Interviewer: The target is a PemK/MazF family toxin from a type II toxin-antitoxin system of Fructilactobacillus. What is the site like?

Designer: It combines an exposed strand with neighboring helices and loops, and carries aromatic, aliphatic and basic side chains. All structures and outcomes here are computed, not measured, so real binding may differ.

Interviewer: The target sequence is: MTDEYIPKQKDIIYLDFDPQSGLEIKKRRPALVLSKGDYSERTGLVAVTPITHGQKNHVTSITVKGKEIDGYVNALQFYTFGFRTRHAQYVEKISNRVFIKVMNVIRQIF

The starting minibinder, 70 residues long, is: MSREDRIIAGIVENTKYEEDDDTGFAIDVDVRRMSDASKHALGSLMFSKIDGKPFSPLEQRVLDAFRAAQ

Computed backbone of the complex, before any changes:
């Protein structure tokens, strides 16, 4: 096994958001990892929701506040990416409390 | 048109889907125009992905429909 970083649930990471037909944010952005590390290790993929600034009171936005990164995740935007090709870089891990709040909002929408 | 066909159509009509050549896919969803059944089926697919579980037959049909609409 290599010593490469494997994204794990509740991690905040930076990764490259390449342009695709208007769905992706161009440039390197923070994102919250939703998928489990075992999934990422098996597949090379990570499921994330981007962390954004600027919109505070969107109906589906959930506040994420960490030591390094703060912002909002939008439960209606869901991405799966190859974390190696997009150069995923660990920043910090959010609390169970914040993660459960995010997952509860997602569960309520769907 | 079967019930599953209506569910899948409701998802595809209200979801922007893009597949990455290399690694994965992105969705952006307008749930305000979706039936509860369509929302639940799409949510089931999302949660199976998050949990790293195999897709159900209906979930696989949703993915197949996204790809066919490309």
């Amino acid at each position: 096994m290599t010593d490469e970083y494997i994204p794990k649930q509740k991690d905040i990471i930076y990764l490259d958001f390449d342009p695709q037909s208007g769905l992706e944010i161009k440039k390197r952005r923070p994102a919250l990892v939703l998928s489990k590390g075992d999934y990422s290790e098996r597949t090379g993929l990570v499921a994330v929701t981007p962390i954004t600034h600027g919109q505070k009171n969107h109906v589906t936005s959930i506040t994420v506040k960490g030591k390094e990164i703060d912002g909002y995740v939008n439960a209606l935007q869901f991405y799966t990416f190859g974390f190696r090709t997009r150069h995923a870089q660990y920043v910090e891990k959010i609390s169970n409390r914040v993660f459960i709040k995010v997952m509860n909002v997602i569960r309520q929408i769907f | 048109m079967s019930r599953e066909d209506r569910i899948i159509a409701g998802i595809v009509e209200n979801t922007k889907y893009e597949e990455d050549d290399d690694t994965g896919f992105a969705i952006d969803v307008d749930v305000r125009r979706m039936s509860d059944a369509s929302k639940h089926a799409l949510g089931s697919l999302m949660f199976s992905k998050i949990d790293g579980k195999p897709f159900s037959p209906l979930e696989q049909r949703v993915l197949d429909a996204f790809r066919a609409a490309q």

What does G43M do in the binder's second helix?

Designer: The starting binder has no reliable placement on the target, so Gly43 has no known partners. The design ranks worse, and its placement is also too uncertain to suggest why.

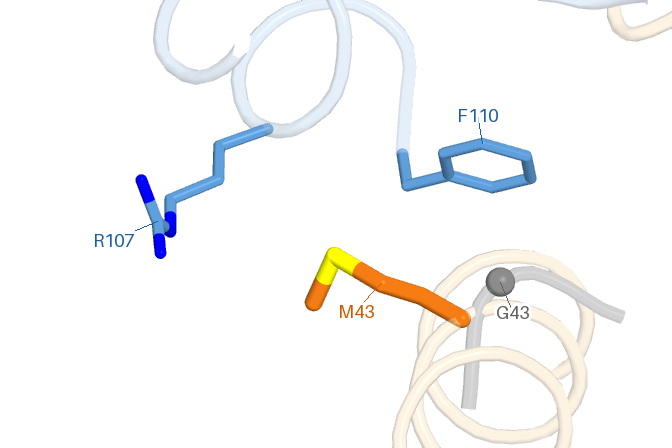
G43M near target Arg107 and Phe110, with the old side chain gray, the new one orange and target residues blue. In every panel, a dashed line is a polar contact in that particular model; the text goes by what most predictions agree on, which may be fewer bonds.

Interviewer: And D20S/H40Y/L42Y, spanning the first strand and second helix?

Designer: It comes out behind the start. With no dependable contacts before or after, no single substitution can be blamed.

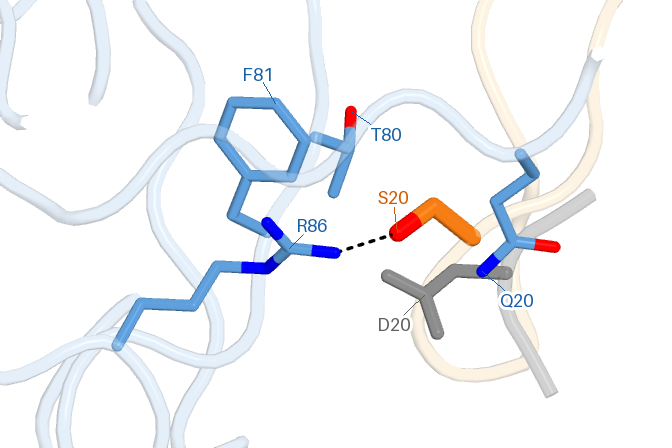
D20S with target Gln20, Thr80, Phe81 and Arg86.

Interviewer: What about R32I, in a loop?

Designer: Trading that charge for a hydrophobic branch is disfavored, and the binder's position remains unresolved.

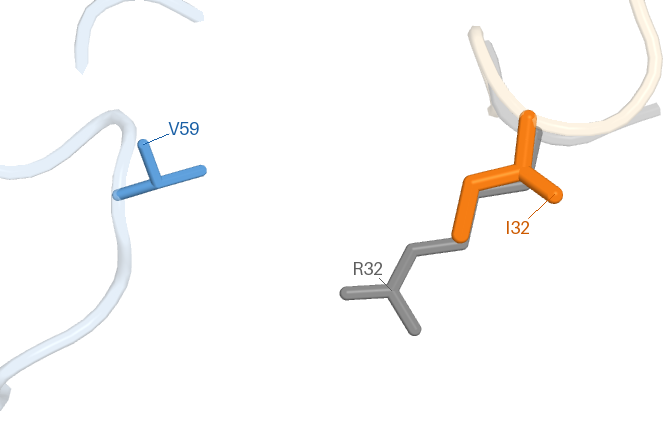
R32I with target Val59.

Interviewer: M46R puts a charge in the second helix. How does it fare?

Designer: It ranks worse, again without trustworthy contacts to explain it.

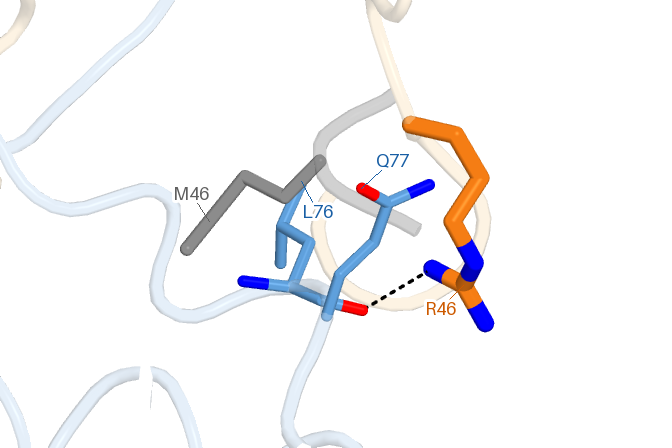
M46R near target Leu76 and Gln77, with the old binder overlaid on the new pose.

Interviewer: And I50L, in the same helix?

Designer: Merely moving the side chain's branch puts the design behind. Its docking stays uncertain.

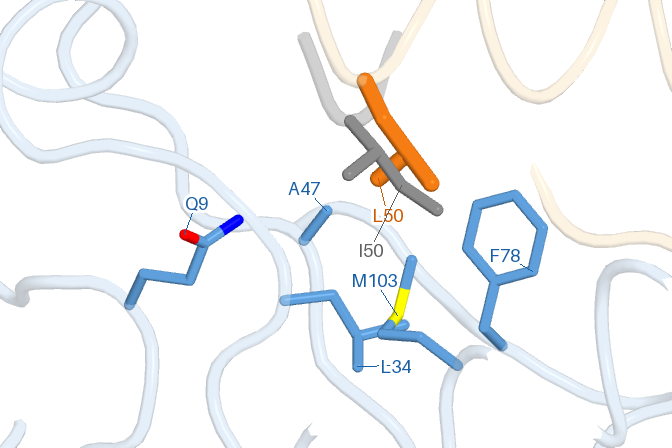
I50L with target Leu34, Phe78 and Met103.

Interviewer: What of E18D, shortening an acid on the first strand?

Designer: The calculation disfavors it and offers no reliable interface to interpret.

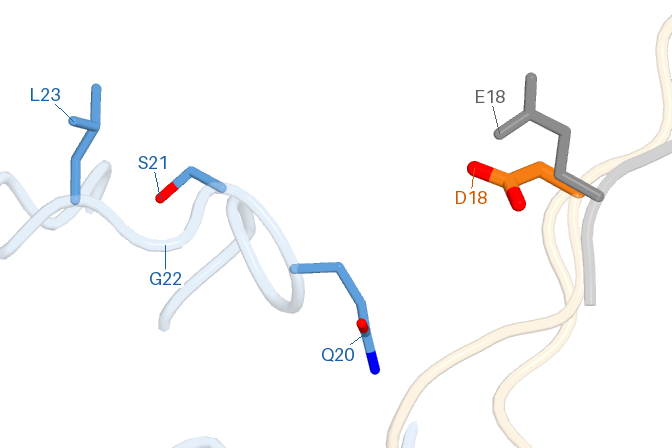
E18D with target Gln20, Ser21, Gly22 and Leu23.

Interviewer: How about T23I/V31I/K39E, across the second strand, a loop and the second helix?

Designer: Together they rank worse, with the binder still unsettled.

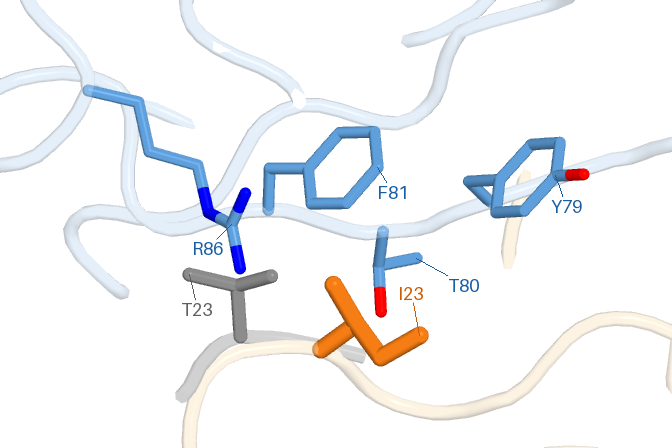
T23I near target Tyr79, Thr80 and Phe81, with the old binder overlaid on the new pose.

Interviewer: And D20Q/G43L/I50E, in the first strand and second helix?

Designer: That comes out behind, with no credible placement. The start remains the baseline, the design each new one is built on and compared with.

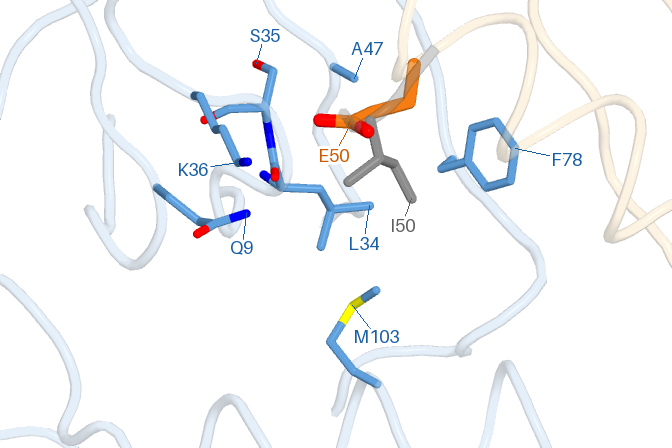
I50E with target Leu34, Lys36, Phe78 and Met103.

Interviewer: What does D20H do on the first strand?

Designer: Asp20 has no assignable contacts. This design ranks far better and becomes the baseline. The binder now has a defined position, with His20 hydrogen bonding to the backbone of target Thr80 and resting against Phe81. A ring that offers both a hydrogen bond and aromatic contact probably suits this spot. Serine and glutamine lack that ring, although their accompanying substitutions cloud the comparison.

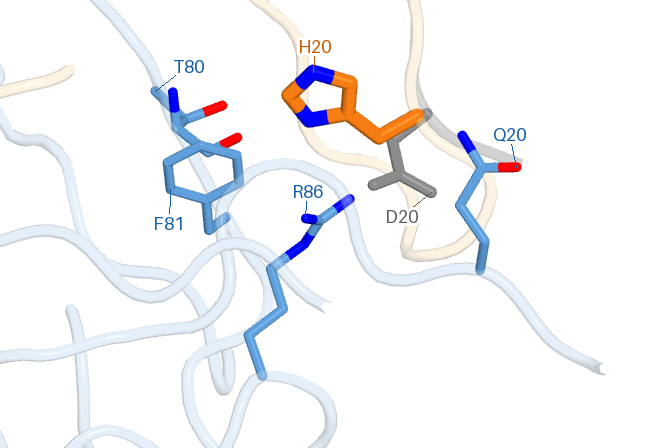
D20H with target Gln20, Thr80, Phe81 and Arg86.

Interviewer: What happens with D22E/I27M/D28G?

Designer: The binder's loop residue Asp22 hydrogen bonds to the backbone of target Gly82 and forms a salt bridge with Arg86. On the second strand, Ile27 pairs backbones with target Phe78 and leans on it, while Asp28 grazes target Leu76 and Gln77. The design is strongly disfavored. Met27 keeps the Phe78 contacts, but Glu22 finds no steady partner and Gly28 only brushes Leu76. Binder His20 and Lys49 also lose hydrogen bonds. A loosened loop may contribute, though the substitutions cannot be separated.

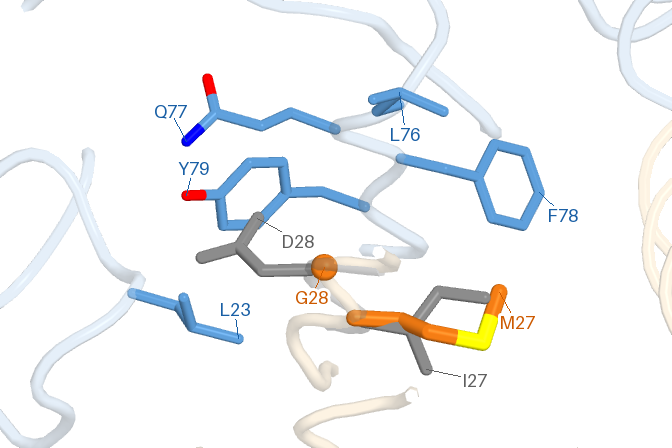
I27M/D28G with target Leu76, Gln77, Phe78 and Tyr79.

Interviewer: And T23W, on the second strand?

Designer: Thr23 only skims target Leu45. Tryptophan ranks worse. It makes fuller contact with Leu45, but binder His20 and Asp22 lose their hydrogen bonds to the target backbone, and Asp22 its salt bridge. The bulk may displace the neighboring loop.

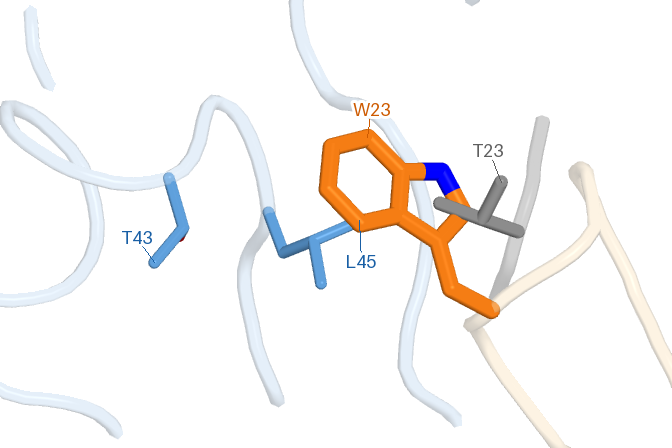
T23W with target Thr43 and Leu45.

Interviewer: How does K39L fare in the second helix?

Designer: Lys39 hardly reaches target Ile109 and Phe110. The design comes out far behind and loses its reliable placement. Such light contacts do not explain so large an effect.

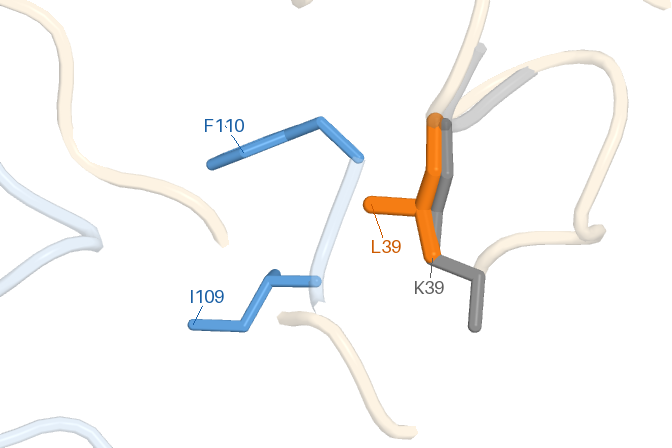
K39L near target Ile109 and Phe110, with the variant overlaid on the earlier design's pose.

Interviewer: And K49I, farther along that helix?

Designer: Lys49 hydrogen bonds to target Tyr39 and lies against Tyr39, Phe78 and Thr80. The calculation strongly favors isoleucine, which joins the baseline. Ile49 sits against Tyr39 and Phe78 without the hydrogen bond, suggesting that these rings prefer a compact hydrophobic neighbor to a charged one. Elsewhere, binder Asp21 takes over Asp22's bonds to target Gly82 and Arg86, and binder Asp28 gains a hydrogen bond to target Tyr79.

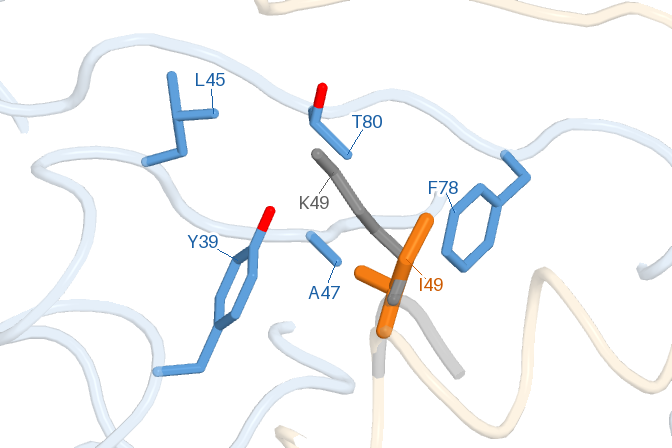
K49I with target Tyr39, Phe78 and Thr80.

Interviewer: What about K39N/L42K/F47V, all in that helix?

Designer: Lys39 lightly touches the target's C-terminal end, Leu42 rests on target Phe110, and Phe47 covers target Met103, Ile106 and Arg107. The design ranks far worse, and its docking becomes uncertain. Adding charge and shrinking a ring plausibly spoil the hydrophobic face, but replacing Lys39 alone can also be costly.

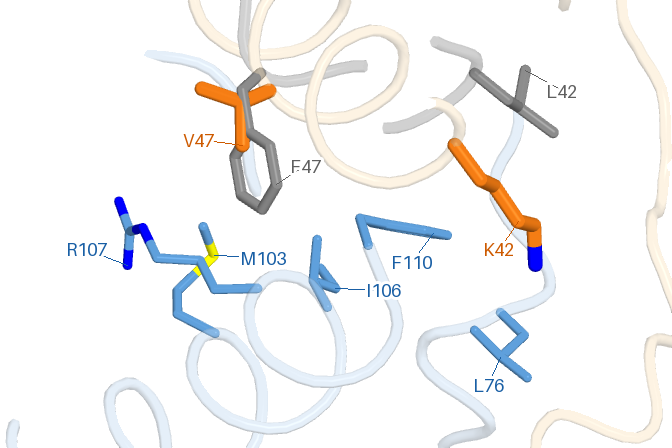
L42K/F47V with target Met103, Ile106, Arg107 and Phe110.

Interviewer: And D21E, in the loop between the strands?

Designer: Asp21 engages the backbone of target Gly82 and the charge of Arg86. Glutamate is disfavored. It holds no steady contact, and although binder Asp22 picks up Arg86, His20 and Asp28 lose their hydrogen bonds. The charge is unchanged, so the extra length probably fits poorly.

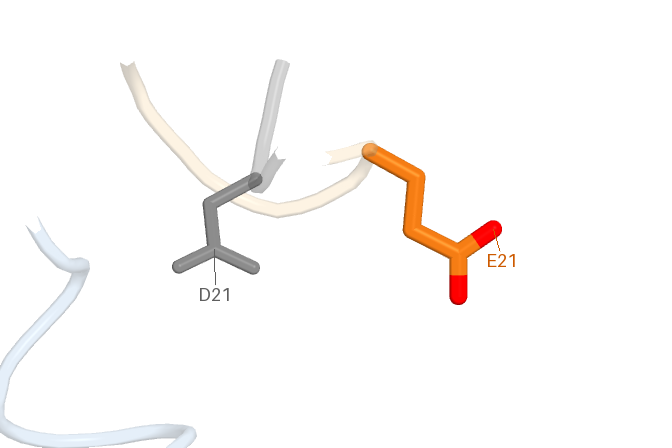
D21E with the old binder overlaid on the new pose and no target residue near enough to draw.

Interviewer: What does F25I do on the second strand?

Designer: Phe25 pairs backbones with target Thr80 and lies against both it and Phe78. The prediction puts this design far behind. Ile25 retains Thr80 but misses Phe78, so the ring's reach seems important. Binder His20 and Asp21 also lose their polar bonds, while Asp22 moves onto target Gly82 and Arg86.

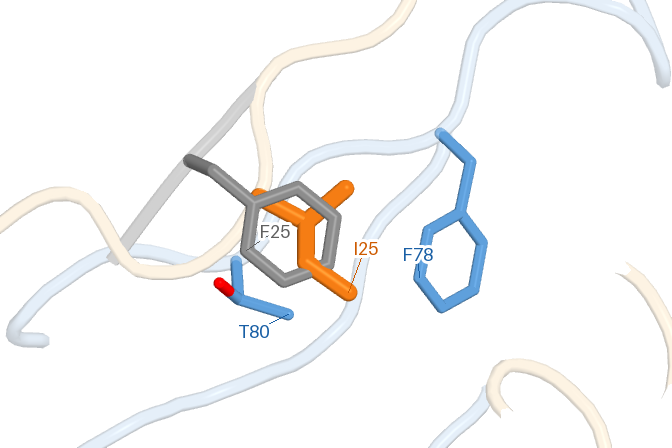
F25I with target Phe78 and Thr80.

Interviewer: How about T23G/D28N/I50M?

Designer: Thr23 grazes target Leu45 and Thr80, and Asp28 hydrogen bonds to target Tyr79. Ile50 nestles among target Leu34, Phe78 and Met103, with a backbone hydrogen bond to Lys36. The design comes out ahead, and all three substitutions enter the baseline. Met50 keeps the same partners, Asn28 bonds to target Gln77 instead, and Gly23 just brushes Leu45. Binder Asp22 gains contact with target Phe81 and takes the Gly82 hydrogen bond from Asp21. Glycine may ease the turn, or flexible methionine may fit better, but none of the three can be credited alone.

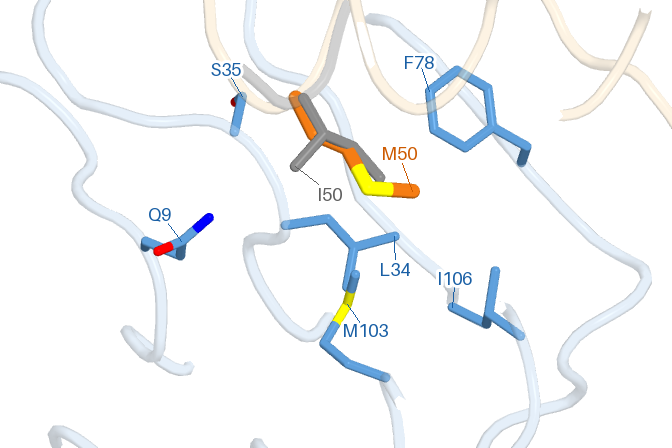
I50M with target Leu34, Phe78, Met103 and Ile106.

Interviewer: And A26L, on the second strand?

Designer: Ala26 sits against target Tyr79. Leucine ranks worse. It touches the same ring while binder Asn28 loses its bond to target Gln77, perhaps because the extra bulk shifts the strand.

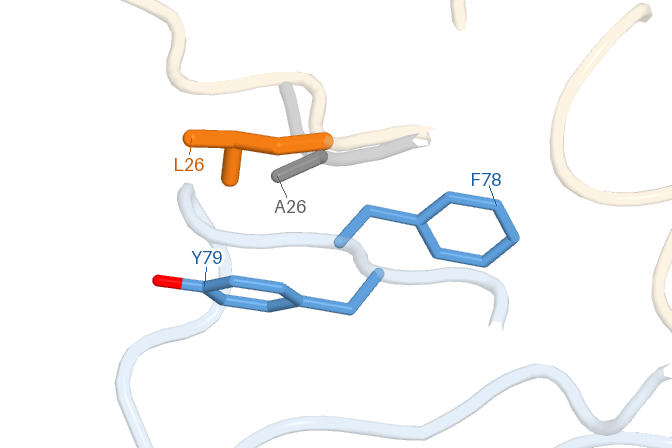
A26L with target Phe78 and Tyr79.

Interviewer: What about M50F, in the second helix?

Designer: Met50 occupies the patch formed by target Leu34, Phe78 and Met103. The calculation disfavors phenylalanine. It keeps those contacts and adds target Ala47, yet binder Asn28 again loses its hydrogen bond. A rigid ring may be harder to accommodate here.

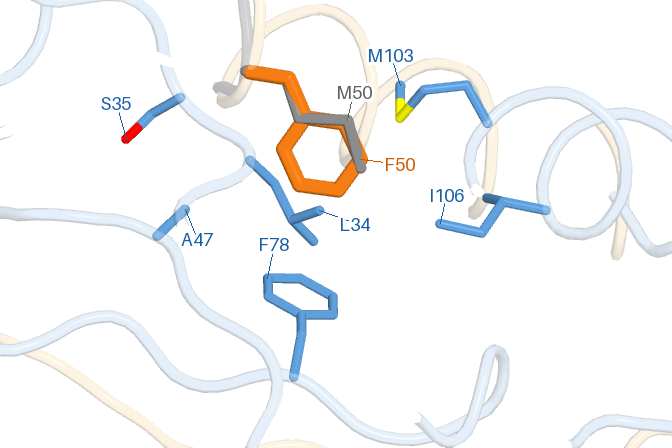
M50F with target Leu34, Ala47, Phe78 and Met103.

Interviewer: Which design is best overall?

Designer: The one carrying D20H/T23G/D28N/K49I/I50M, which ranks far better than the start and has a confidently predicted interface. Its sequence is: MSREDRIIAGIVENTKYEEHDDGGFAINVDVRRMSDASKHALGSLMFSIMDGKPFSPLEQRVLDAFRAAQ

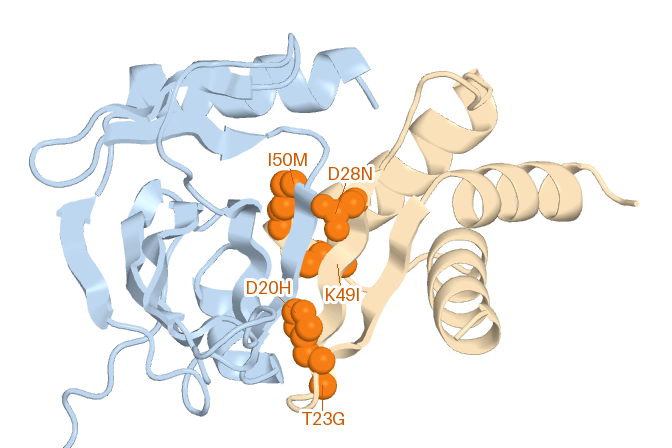
The final complex, with the target pale blue, the binder pale orange and side chains that differ from the start as orange spheres.

Interviewer: So what does this target want from a binder?

Designer: The predictions favor a strand whose Phe25, Ile27 and Val29 pair backbones with target Thr80, Phe78 and Leu76. That strand does best with an aromatic ring at 25 and a small residue at 26, and its Asn28 supplies a hydrogen bond. Nearby, they favor histidine at binder position 20 for target Thr80 and Phe81, and short acids at 21 and 22 for target Gly82 and Arg86.

The rest is largely hydrophobic. Binder Val31, Leu42 and Met46 gather around target Phe110, and binder Phe47 covers the adjoining helix. Position 49 favors a compact hydrophobic side chain against target Tyr39 and Phe78, while 50 accommodates methionine better than phenylalanine. At the edge, binder Asp51 forms a salt bridge with target Lys36.

The predictions argue against lengthening the binder's loop acids, adding bulk at 23 or 26, replacing Lys39, or disrupting the helix's hydrophobic face. At positions 23 and 50, larger side chains gain contact yet rank worse as hydrogen bonds disappear elsewhere, so each substitution is best judged across the whole interface.